# Recognition of an ESAT-6-like Protein by an Antibody Fv

The target is an ESAT-6-like protein from Clostridium.

Target sequence: MADKIRLTVSEIDHTASVFAKNGQDIENVLKALTNEKNKLVSSWEGDAAKAFSSEFDQFAPQVTQFAKLVEQIGQQLKSASKTMQDTDAKVASALHR

Starting antibody, heavy-chain and light-chain variable domains, each numbered sequentially from its first residue: VH: EVQLQQSGTVLARPGASVKMSCEASGYTSDIYTAHWVKQRPGQGLEWIGAINTYLDQTSYIQKFKGKAKLTAVTSTTSVYMELSSLTNEDSAVYYCTLGILIDNMDYWGQGTLVTVSA VL: EIVLTQSPVTLSVTPGDSVSLSCRASRDINIFLHWFQQTSHESPRLLIKYASTLESGIPSRFSGSGSGTDFTLSINSVETEDFGMYFCQQDLDDISTFGGGTKLEIK

Predicted complex (target, then binder):
Amino acid sequence: MADKIRLTVSEIDHTASVFAKNGQDIENVLKALTNEKNKLVSSWEGDAAKAFSSEFDQFAPQVTQFAKLVEQIGQQLKSASKTMQDTDAKVASALHR
Amino acid sequence: EVQLQQSGTVLARPGASVKMSCEASGYTSDIYTAHWVKQRPGQGLEWIGAINTYLDQTSYIQKFKGKAKLTAVTSTTSVYMELSSLTNEDSAVYYCTLGILIDNMDYWGQGTLVTVSA
Amino acid sequence: EIVLTQSPVTLSVTPGDSVSLSCRASRDINIFLHWFQQTSHESPRLLIKYASTLESGIPSRFSGSGSGTDFTLSINSVETEDFGMYFCQQDLDDISTFGGGTKLEIK
Repeated sequence: MADKIRLTVSEIDHTASVFAKNGQDIENVLKALTNEKNKLVSSWEGDAAKAFSSEFDQFAPQVTQFAKLVEQIGQQLKSASKTMQDTDAKVASALHR
Repeated sequence: EVQLQQSGTVLARPGASVKMSCEASGYTSDIYTAHWVKQRPGQGLEWIGAINTYLDQTSYIQKFKGKAKLTAVTSTTSVYMELSSLTNEDSAVYYCTLGILIDNMDYWGQGTLVTVSA
Repeated sequence: EIVLTQSPVTLSVTPGDSVSLSCRASRDINIFLHWFQQTSHESPRLLIKYASTLESGIPSRFSGSGSGTDFTLSINSVETEDFGMYFCQQDLDDISTFGGGTKLEIK
């Protein structure tokens, strides 16, 4: 029982870290692409540049919402793992005493 | 609930160094971004730098490069800032603030007052 | 470094008034602008993130708008606890910056 819980905690912790990392990576990609978009449109004028910039900027809130959701899933998994580990430790302590 | 506790008031002489601390309670992850912010009496907020424990990156605004040094101890969710070569211009309240991944500066410490006088 | 210019520097109002505070960025920062309040001698607190998203626990009389370079914080029907300093902050780049602040004071 304790070994099964320990293995499950380890797997959940890994998955939590993967989600947290990728949530941050998504936002960092958006920031990088924002900077590239700004570089492109700073030198170019006309309706095509304006349309591209506007379309890109309208996309940003959706990307940040998704990145935050991915990160929140990671944090929720980390909390679940901690709760499982604390419960197992409390049971083990009670049995040894 | 996450709470940040900063180290106490520092009285220092010009030319000295000070190291101040910031410790989070109620948060046990090793993934966070910590920022340090300076506020002189009656003045606005000045961003010093940040340490991102996820990317293992530290950034400083140009004014504080070589002046401030940020470090973190992720096992205790602690952040430190060392200011070197203190002058009267360094007399200020210094805030630490913590962002849990994407949500930067969600939690603020109470501030550390640094007074530099001869 | 991205410069944020806040205006007005000081805004004197009577409780119940509705107000707008401006923050202008020196270059396009998309939605990576955040608003903070600092009342009395307390630490700042986050009000609005990503230009328009209200932080949990912040009253709905606060709202934010804008993208790119021009941003606005609006307070509908100012209350007595709202008086203090308001700062905008950007984090598009690794180097973050704050605006100079707007003081909201009682007339």

Both the complexes and the binding outcomes described here were computed from models; none was measured.

## Light-chain loops CDR-L1 and CDR-L3

The first round made two light-chain replacements in the parent, the best design so far: D28S in CDR-L1 and L92V in CDR-L3. Predicted affinity fell sharply, and the parent was kept. In the parent, light-chain Asp28 formed a salt bridge with target Lys37, and its backbone hydrogen-bonded to target Asn38. Light-chain Leu92 lay against target Lys31, Thr34 and Asn35. The new side chains were not placed reliably enough to compare their contacts. Serine has no charge with which to keep the salt bridge, which may have contributed, but the two replacements were not separated.

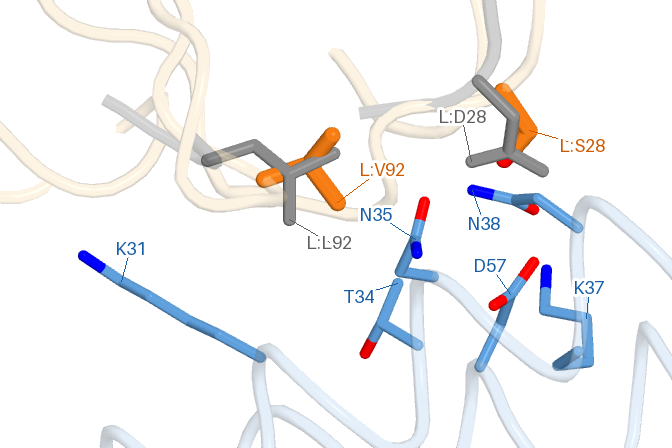
Light-chain D28S + L92V, shown with target residues Lys31, Thr34, Asn35, Lys37, Asn38 and Asp57. Each close-up shows one of several predicted models, with close polar atoms joined by dashes; the text follows the consensus of the predictions, so the two can differ.

## Heavy-chain loops across the target's helices

The next round combined three heavy-chain replacements, S29F in CDR-H1, L55R in CDR-H2 and I102L in CDR-H3. Predicted affinity increased, and all three were carried into the new parent. Heavy-chain Ser29 had made no lasting contact, whereas Phe29 settled against target Ala16, Ser17, Ala20 and Lys78. Leu102 kept the backbone hydrogen bond to target Glu71 and touched more of the surface than Ile102 had, adding Gln24, Lys68 and Glu71 to Glu27 and Ala67. Position 55 only grazed target Asn28 before and after. The added nonpolar contact at 29 and 102 probably helped, though the round cannot divide the credit.

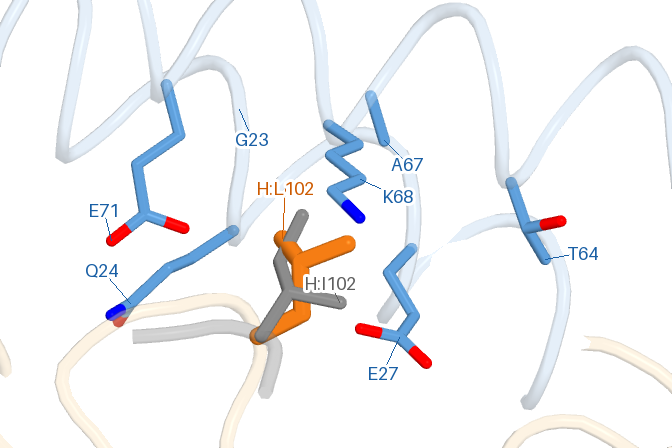
Heavy-chain I102L, shown with target residues Gly23, Gln24, Glu27, Thr64, Ala67, Lys68 and Glu71.

The following round paired heavy-chain Y54L in CDR-H2 with L101K in CDR-H3. The pair was predicted to impair binding, so neither was kept. Heavy-chain Tyr54 had rested on target Lys21, Gln24 and Asp25 and hydrogen-bonded to Asp25 and Asn28; Leu54 touched only Ala20. Lys101 lost the contacts that Leu101 had made with target Lys68 and Glu71. Nearby, heavy-chain Phe29 also let go of Ala16, Ser17 and Ala20. A leucine side chain cannot form hydrogen bonds, a likely part of the loss, but the share due to L101K is unknown.

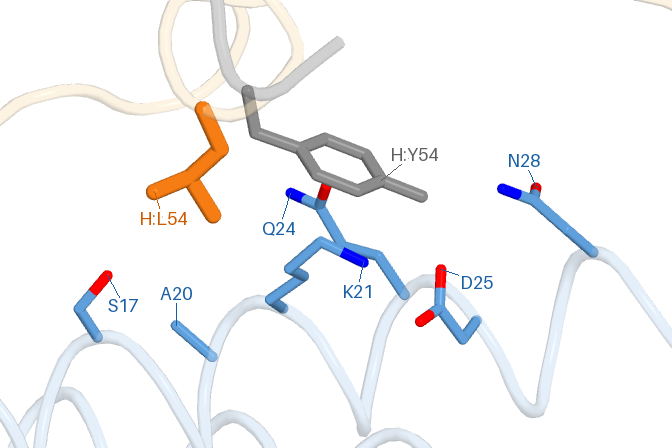
Heavy-chain Y54L, shown with target residues Ser17, Ala20, Lys21, Gln24, Asp25 and Asn28.

A further round joined heavy-chain Y27D + I31P, both in CDR-H1, to light-chain L92A. Computed binding went down by a large margin, and the parent stood. Heavy-chain Tyr27 had only skimmed target Gln75, and Asp27 made no steady contact. Pro31 gave up target Ser17 but still met Ala20 and Lys21, and added Gln24. On the light chain, Ala92 kept only faint contact with target Lys31 and Asn35, and lost Thr34. Alanine's small side chain probably covers too little here, yet with three replacements made together that remains one possibility among several.

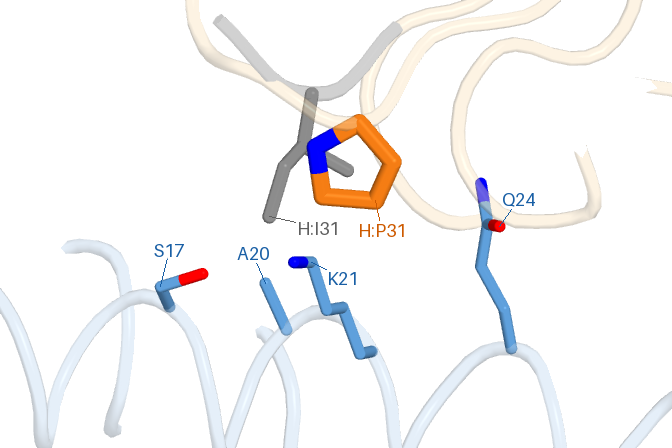
Heavy-chain I31P, shown with target residues Ser17, Ala20, Lys21 and Gln24.

## Light-chain position 30 and heavy-chain position 54

One replacement was made in the next round, light-chain N30Y in CDR-L1. Its predicted effect was negative, and Asn30 stayed. That asparagine had hydrogen-bonded to target Thr34 and rested against it; Tyr30 moved its contact to target Ala60. Elsewhere, light-chain Arg27 gained a hydrogen bond to target Asn35, while the backbone hydrogen bond from heavy-chain Ile100 to target Gln75 disappeared. The bulk of tyrosine may simply suit this spot poorly.

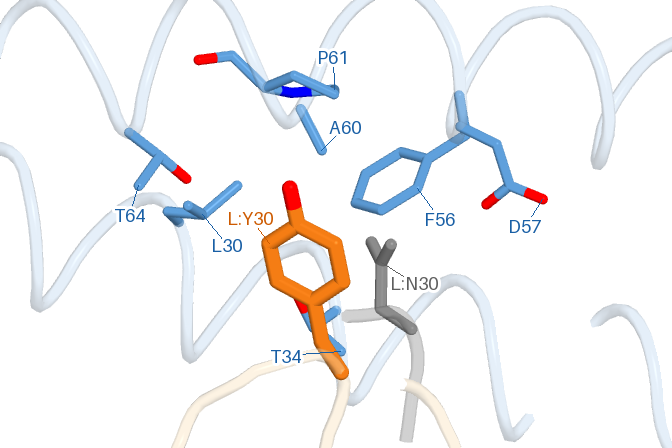
Light-chain N30Y, shown with target residues Leu30, Thr34, Phe56, Asp57, Ala60, Pro61 and Thr64.

Heavy-chain Y54K was then tested alone. Predicted affinity dropped steeply, and Tyr54 was retained. Lys54 found no steady partner, giving up the tyrosine's contacts with target Lys21, Gln24 and Asp25 and its hydrogen bonds to Asp25 and Asn28. The neighbouring loop loosened too: heavy-chain Phe29 lost Ala16 and Ser17, and Ile31 lost Ser17. Lysine's charge could in principle attract Asp25, but it seems not to replace a broad aromatic ring with a hydroxyl group.

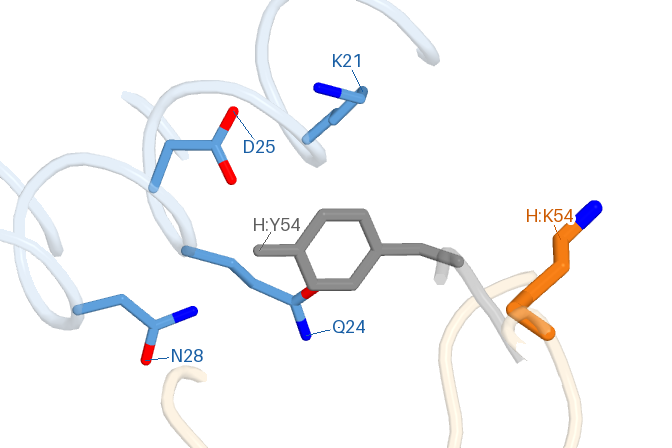
Heavy-chain Y54K, shown with target residues Lys21, Gln24, Asp25 and Asn28.

## CDR-H2 and its neighbouring loops

Another round brought together heavy-chain R55T and L101M with light-chain Y50R, the last in CDR-L2. The combination was predicted to impair binding severely, and the parent was unchanged. In that parent, light-chain Tyr50 hydrogen-bonded to target Glu27 and also touched Thr64, heavy-chain Leu101 met Lys68 and Glu71, and Arg55 did little more than brush Asn28. None of the three new side chains was positioned dependably, so the contacts do not explain the size of the fall or show which replacement caused it.

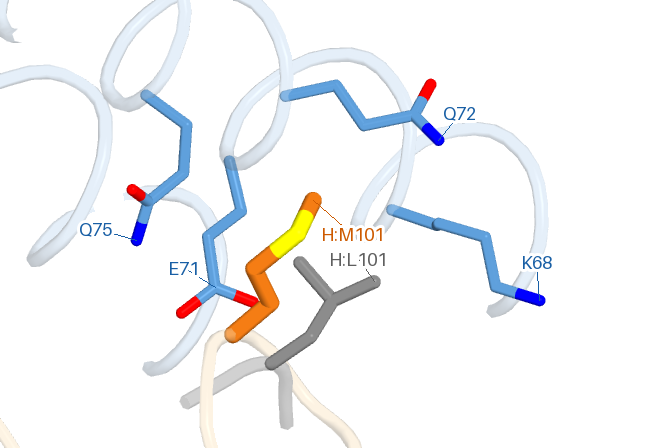
Heavy-chain L101M, shown with target residues Lys68, Glu71, Gln72 and Gln75.

Heavy-chain N52D + R55Y, both in CDR-H2, came next. Predicted affinity was essentially unchanged, and the parent was kept. Tyr55 looked far busier than Arg55: its side chain hydrogen-bonded to the backbones of target Lys21 and Asp25 and to the side chains of Asp25 and Asn28, and it lay against Gln24 and Asp25. Asp52 lost a faint touch on Gln24. Other contacts gave way, including heavy-chain Ile31 with Ser17, Leu101 with Lys68 and the Ile100 backbone hydrogen bond to Gln75. Those losses may have offset the new contacts.

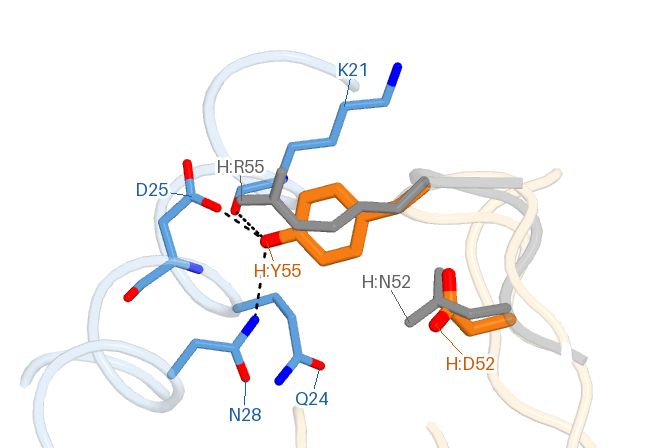
Heavy-chain N52D + R55Y, shown with target residues Lys21, Gln24, Asp25 and Asn28.

In CDR-H1, heavy-chain T28V + F29V followed. Computed binding went down, and neither valine was adopted. Thr28 had barely met target Lys78, and Val28 did not meet it steadily. Val29 kept none of Phe29's contacts with target Ala16, Ser17, Ala20 and Lys78. A new salt bridge between heavy-chain Asp30 and target Lys78 did not rescue the prediction. Valine is much smaller than phenylalanine and probably cannot cover the same surface, although the two replacements were not tested apart.

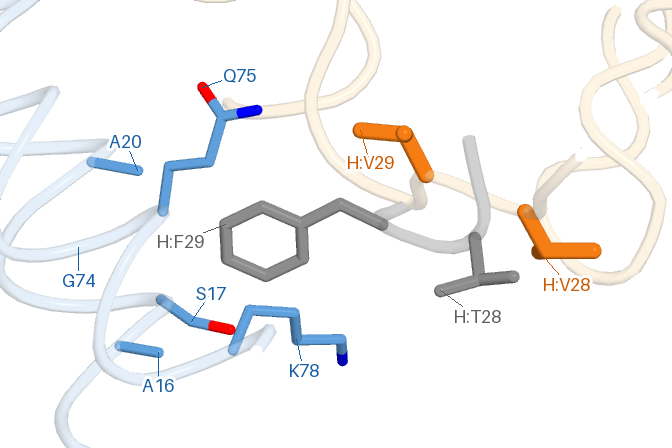
Heavy-chain T28V + F29V, shown with target residues Ala16, Ser17, Ala20, Gly74, Gln75 and Lys78.

## CDR-L1 beside Asp57, and the facing CDR-H1

Light-chain position 30 returned with N30S as the only replacement. Predicted affinity rose, and Ser30 joined the parent. The serine exchanged Asn30's contacts with target Thr34 for a hydrogen bond to target Asp57. Light-chain Ser67, a framework residue, now hydrogen-bonded to Asp57 as well and lay against it. Heavy-chain Leu101 lost its contact with Lys68. A small polar side chain seems well matched to this spot, in keeping with the poorer prediction for bulky tyrosine.

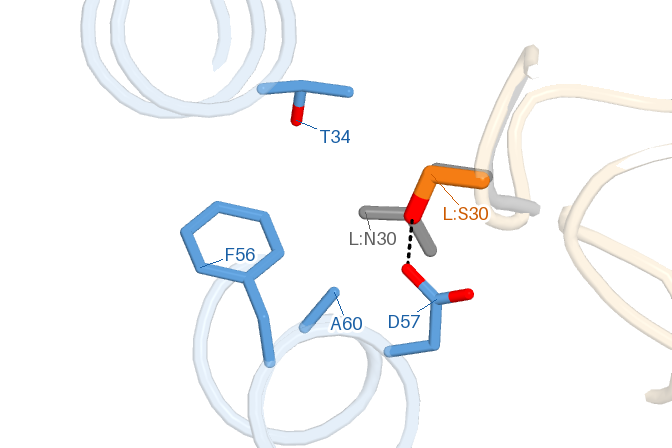
Light-chain N30S, shown with target residues Thr34, Phe56, Asp57 and Ala60.

Two loops changed in the next round, through heavy-chain I31L in CDR-H1 and light-chain D91S in CDR-L3. The pair was predicted to improve binding, and both replacements were carried forward. Leu31 kept target Ser17 and Lys21 but released Ala20. Ser91 lost the aspartate's salt bridge with target Lys31 while keeping the backbone hydrogen bond to it. Heavy-chain Tyr54, itself unchanged, gained contacts with target Ala20 and Glu71 and a hydrogen bond to Glu71. Those gains may account for part of the rise, but the contacts do not show which replacement mattered.

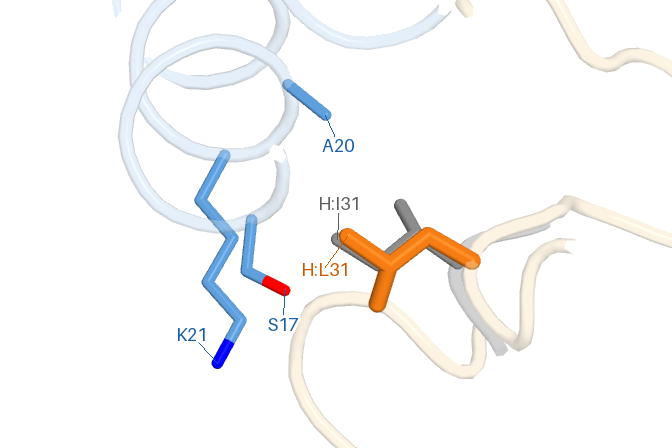
Heavy-chain I31L, shown with target residues Ser17, Ala20 and Lys21.

Heavy-chain F29D was then combined with light-chain S30N, which restored the earlier asparagine. The predicted effect was negative, so Phe29 and Ser30 remained. Asp29 formed a salt bridge with target Lys78 but gave up Phe29's contacts with Ala16, Ser17, Ala20 and Gln75. Asn30 made only slight contacts around Asp57, and light-chain Ser67 lost its own hydrogen bond there. A single salt bridge probably does not make up for the lost aromatic surface, though S30N may also have contributed.

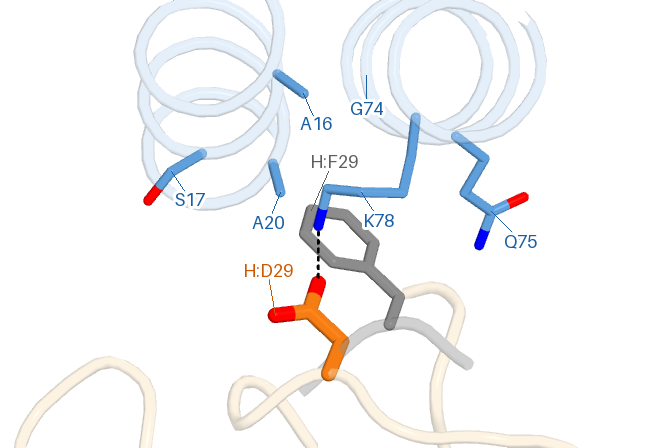
Heavy-chain F29D, shown with target residues Ala16, Ser17, Ala20, Gly74, Gln75 and Lys78.

## CDR-H3 and the light-chain surface around it

A three-part round set heavy-chain L102D beside light-chain Y50G and S91T. Predicted affinity decreased, and the parent was left as it was. Asp102 barely met target Gln24, losing Leu102's contacts with Glu27, Ala67 and Lys68 and its backbone hydrogen bond to Glu71. Gly50 had no steady contact in place of Tyr50's hydrogen bond to Glu27 and its contact with Thr64. Thr91 preserved the backbone hydrogen bond to Lys31. Placing a negative charge near Glu27 and Glu71 was probably unfavorable, but the loss of Tyr50 is an equally open explanation.

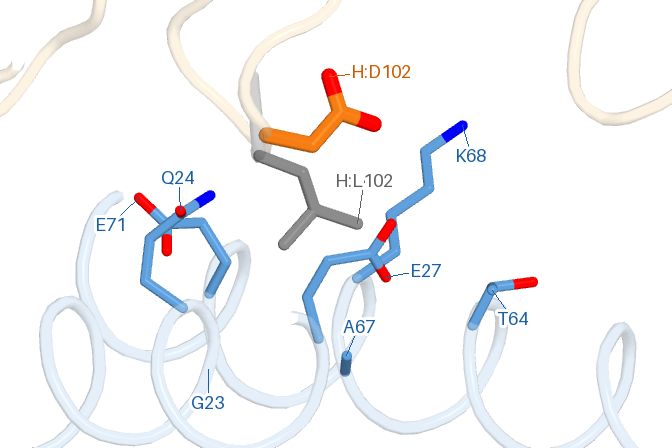
Heavy-chain L102D, shown with target residues Gly23, Gln24, Glu27, Thr64, Ala67, Lys68 and Glu71.

Light-chain I31T, in CDR-L1, was tried by itself. It was predicted to impair binding, and Ile31 stayed. The isoleucine had sat against target Ala60 and Pro61; Thr31 merely grazed Pro61. Light-chain Ser67 also lost its contacts with Asp57. Threonine is more polar than isoleucine, and so probably less suited to this nonpolar patch.

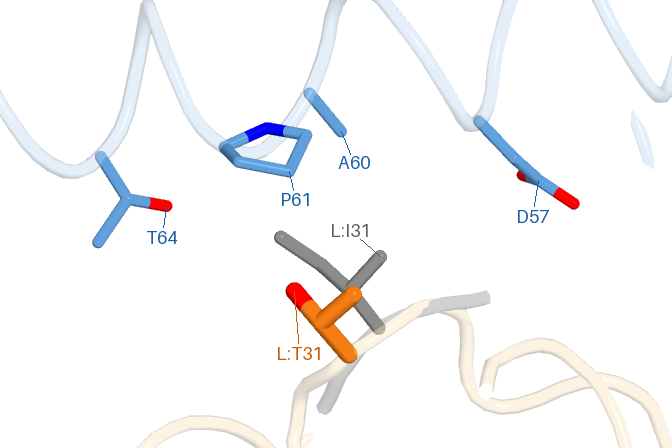
Light-chain I31T, shown with target residues Asp57, Ala60, Pro61 and Thr64.

Heavy-chain I100T + L101T altered two adjacent CDR-H3 residues. Predicted affinity held level, and the parent was retained. Thr100 kept the backbone hydrogen bond to target Gln75. Thr101 moved to Lys68, leaving Leu101's contacts with Glu71 and Gln72. Heavy-chain Leu102 gained contact with Glu71, and Asp103 gained a salt bridge with Lys31, while Tyr27 lost its hydrogen bond to Gln75. Because position 100 meets the target through its backbone, its side chain may be fairly free to vary.

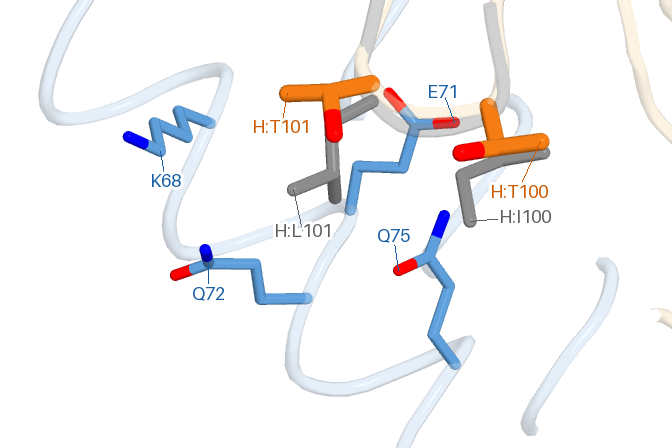
Heavy-chain I100T + L101T, shown with target residues Lys68, Glu71, Gln72 and Gln75.

Heavy-chain F29H + I100L spanned CDR-H1 and CDR-H3. Computed binding went down, and neither replacement was kept. His29 touched only target Gln75, losing Ala16, Ser17, Ala20 and Lys78. Leu100 maintained the same backbone hydrogen bond to Gln75 as Ile100. Histidine is smaller and more polar than phenylalanine, so F29H is the likelier source of the decline, though it was not isolated.

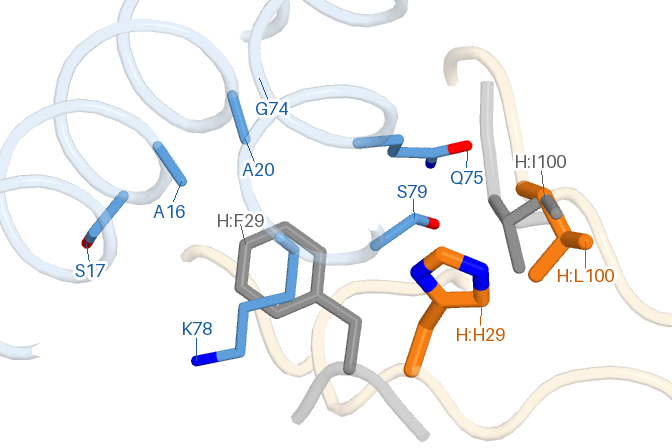
Heavy-chain F29H + I100L, shown with target residues Ala16, Ser17, Ala20, Gly74, Gln75, Lys78 and Ser79.

The best design overall was therefore the parent formed by heavy-chain I31L + light-chain D91S. Relative to the start, it carries heavy-chain S29F, I31L, L55R and I102L and light-chain N30S and D91S, and its predicted affinity is far higher.

Best design, heavy-chain and light-chain variable domains: VH: EVQLQQSGTVLARPGASVKMSCEASGYTFDLYTAHWVKQRPGQGLEWIGAINTYRDQTSYIQKFKGKAKLTAVTSTTSVYMELSSLTNEDSAVYYCTLGILLDNMDYWGQGTLVTVSA VL: EIVLTQSPVTLSVTPGDSVSLSCRASRDISIFLHWFQQTSHESPRLLIKYASTLESGIPSRFSGSGSGTDFTLSINSVETEDFGMYFCQQSLDDISTFGGGTKLEIK

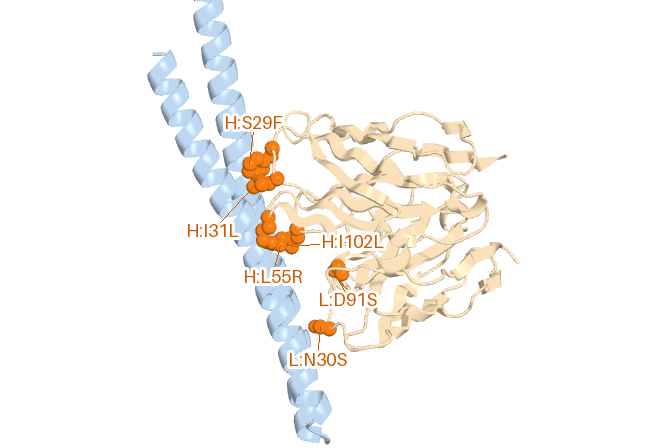
The whole final complex, with the target in pale blue, the binder in pale orange and the side chains that differ from the start as orange spheres.

## What this target wants from a binder

The predictions favor a large aromatic side chain at heavy-chain position 29, lying over target Ala16, Ser17, Ala20 and Lys78. Valine, aspartate and histidine all accompanied poorer predictions there, each with a partner replacement. At heavy-chain 54, they favor tyrosine, which combines aromatic surface with hydrogen bonding. Lysine alone was strongly unfavorable, and leucine also fared worse, in a pair. Leucine at heavy-chain 102 suits the surface around Glu27, Ala67 and Lys68; an acidic side chain is best avoided.

On the light chain, small, polar serine is favored at position 30 beside Asp57, and tyrosine is not. Position 31 calls for a nonpolar side chain against Ala60 and Pro61. The evidence for keeping Asp28 near Lys37, Tyr50 near Glu27 and Leu92 near Lys31 and Thr34 is suggestive only, since every replacement there came in a group.

Some positions look more forgiving. Heavy-chain 55 accepted tyrosine alongside N52D, and positions 100 and 101 accepted threonine together, without a predicted change. That tolerance has limits, because lysine and methionine at 101 both appeared in losing combinations. More contacts did not always mean higher predicted affinity, so a new contact is best weighed against those it displaces.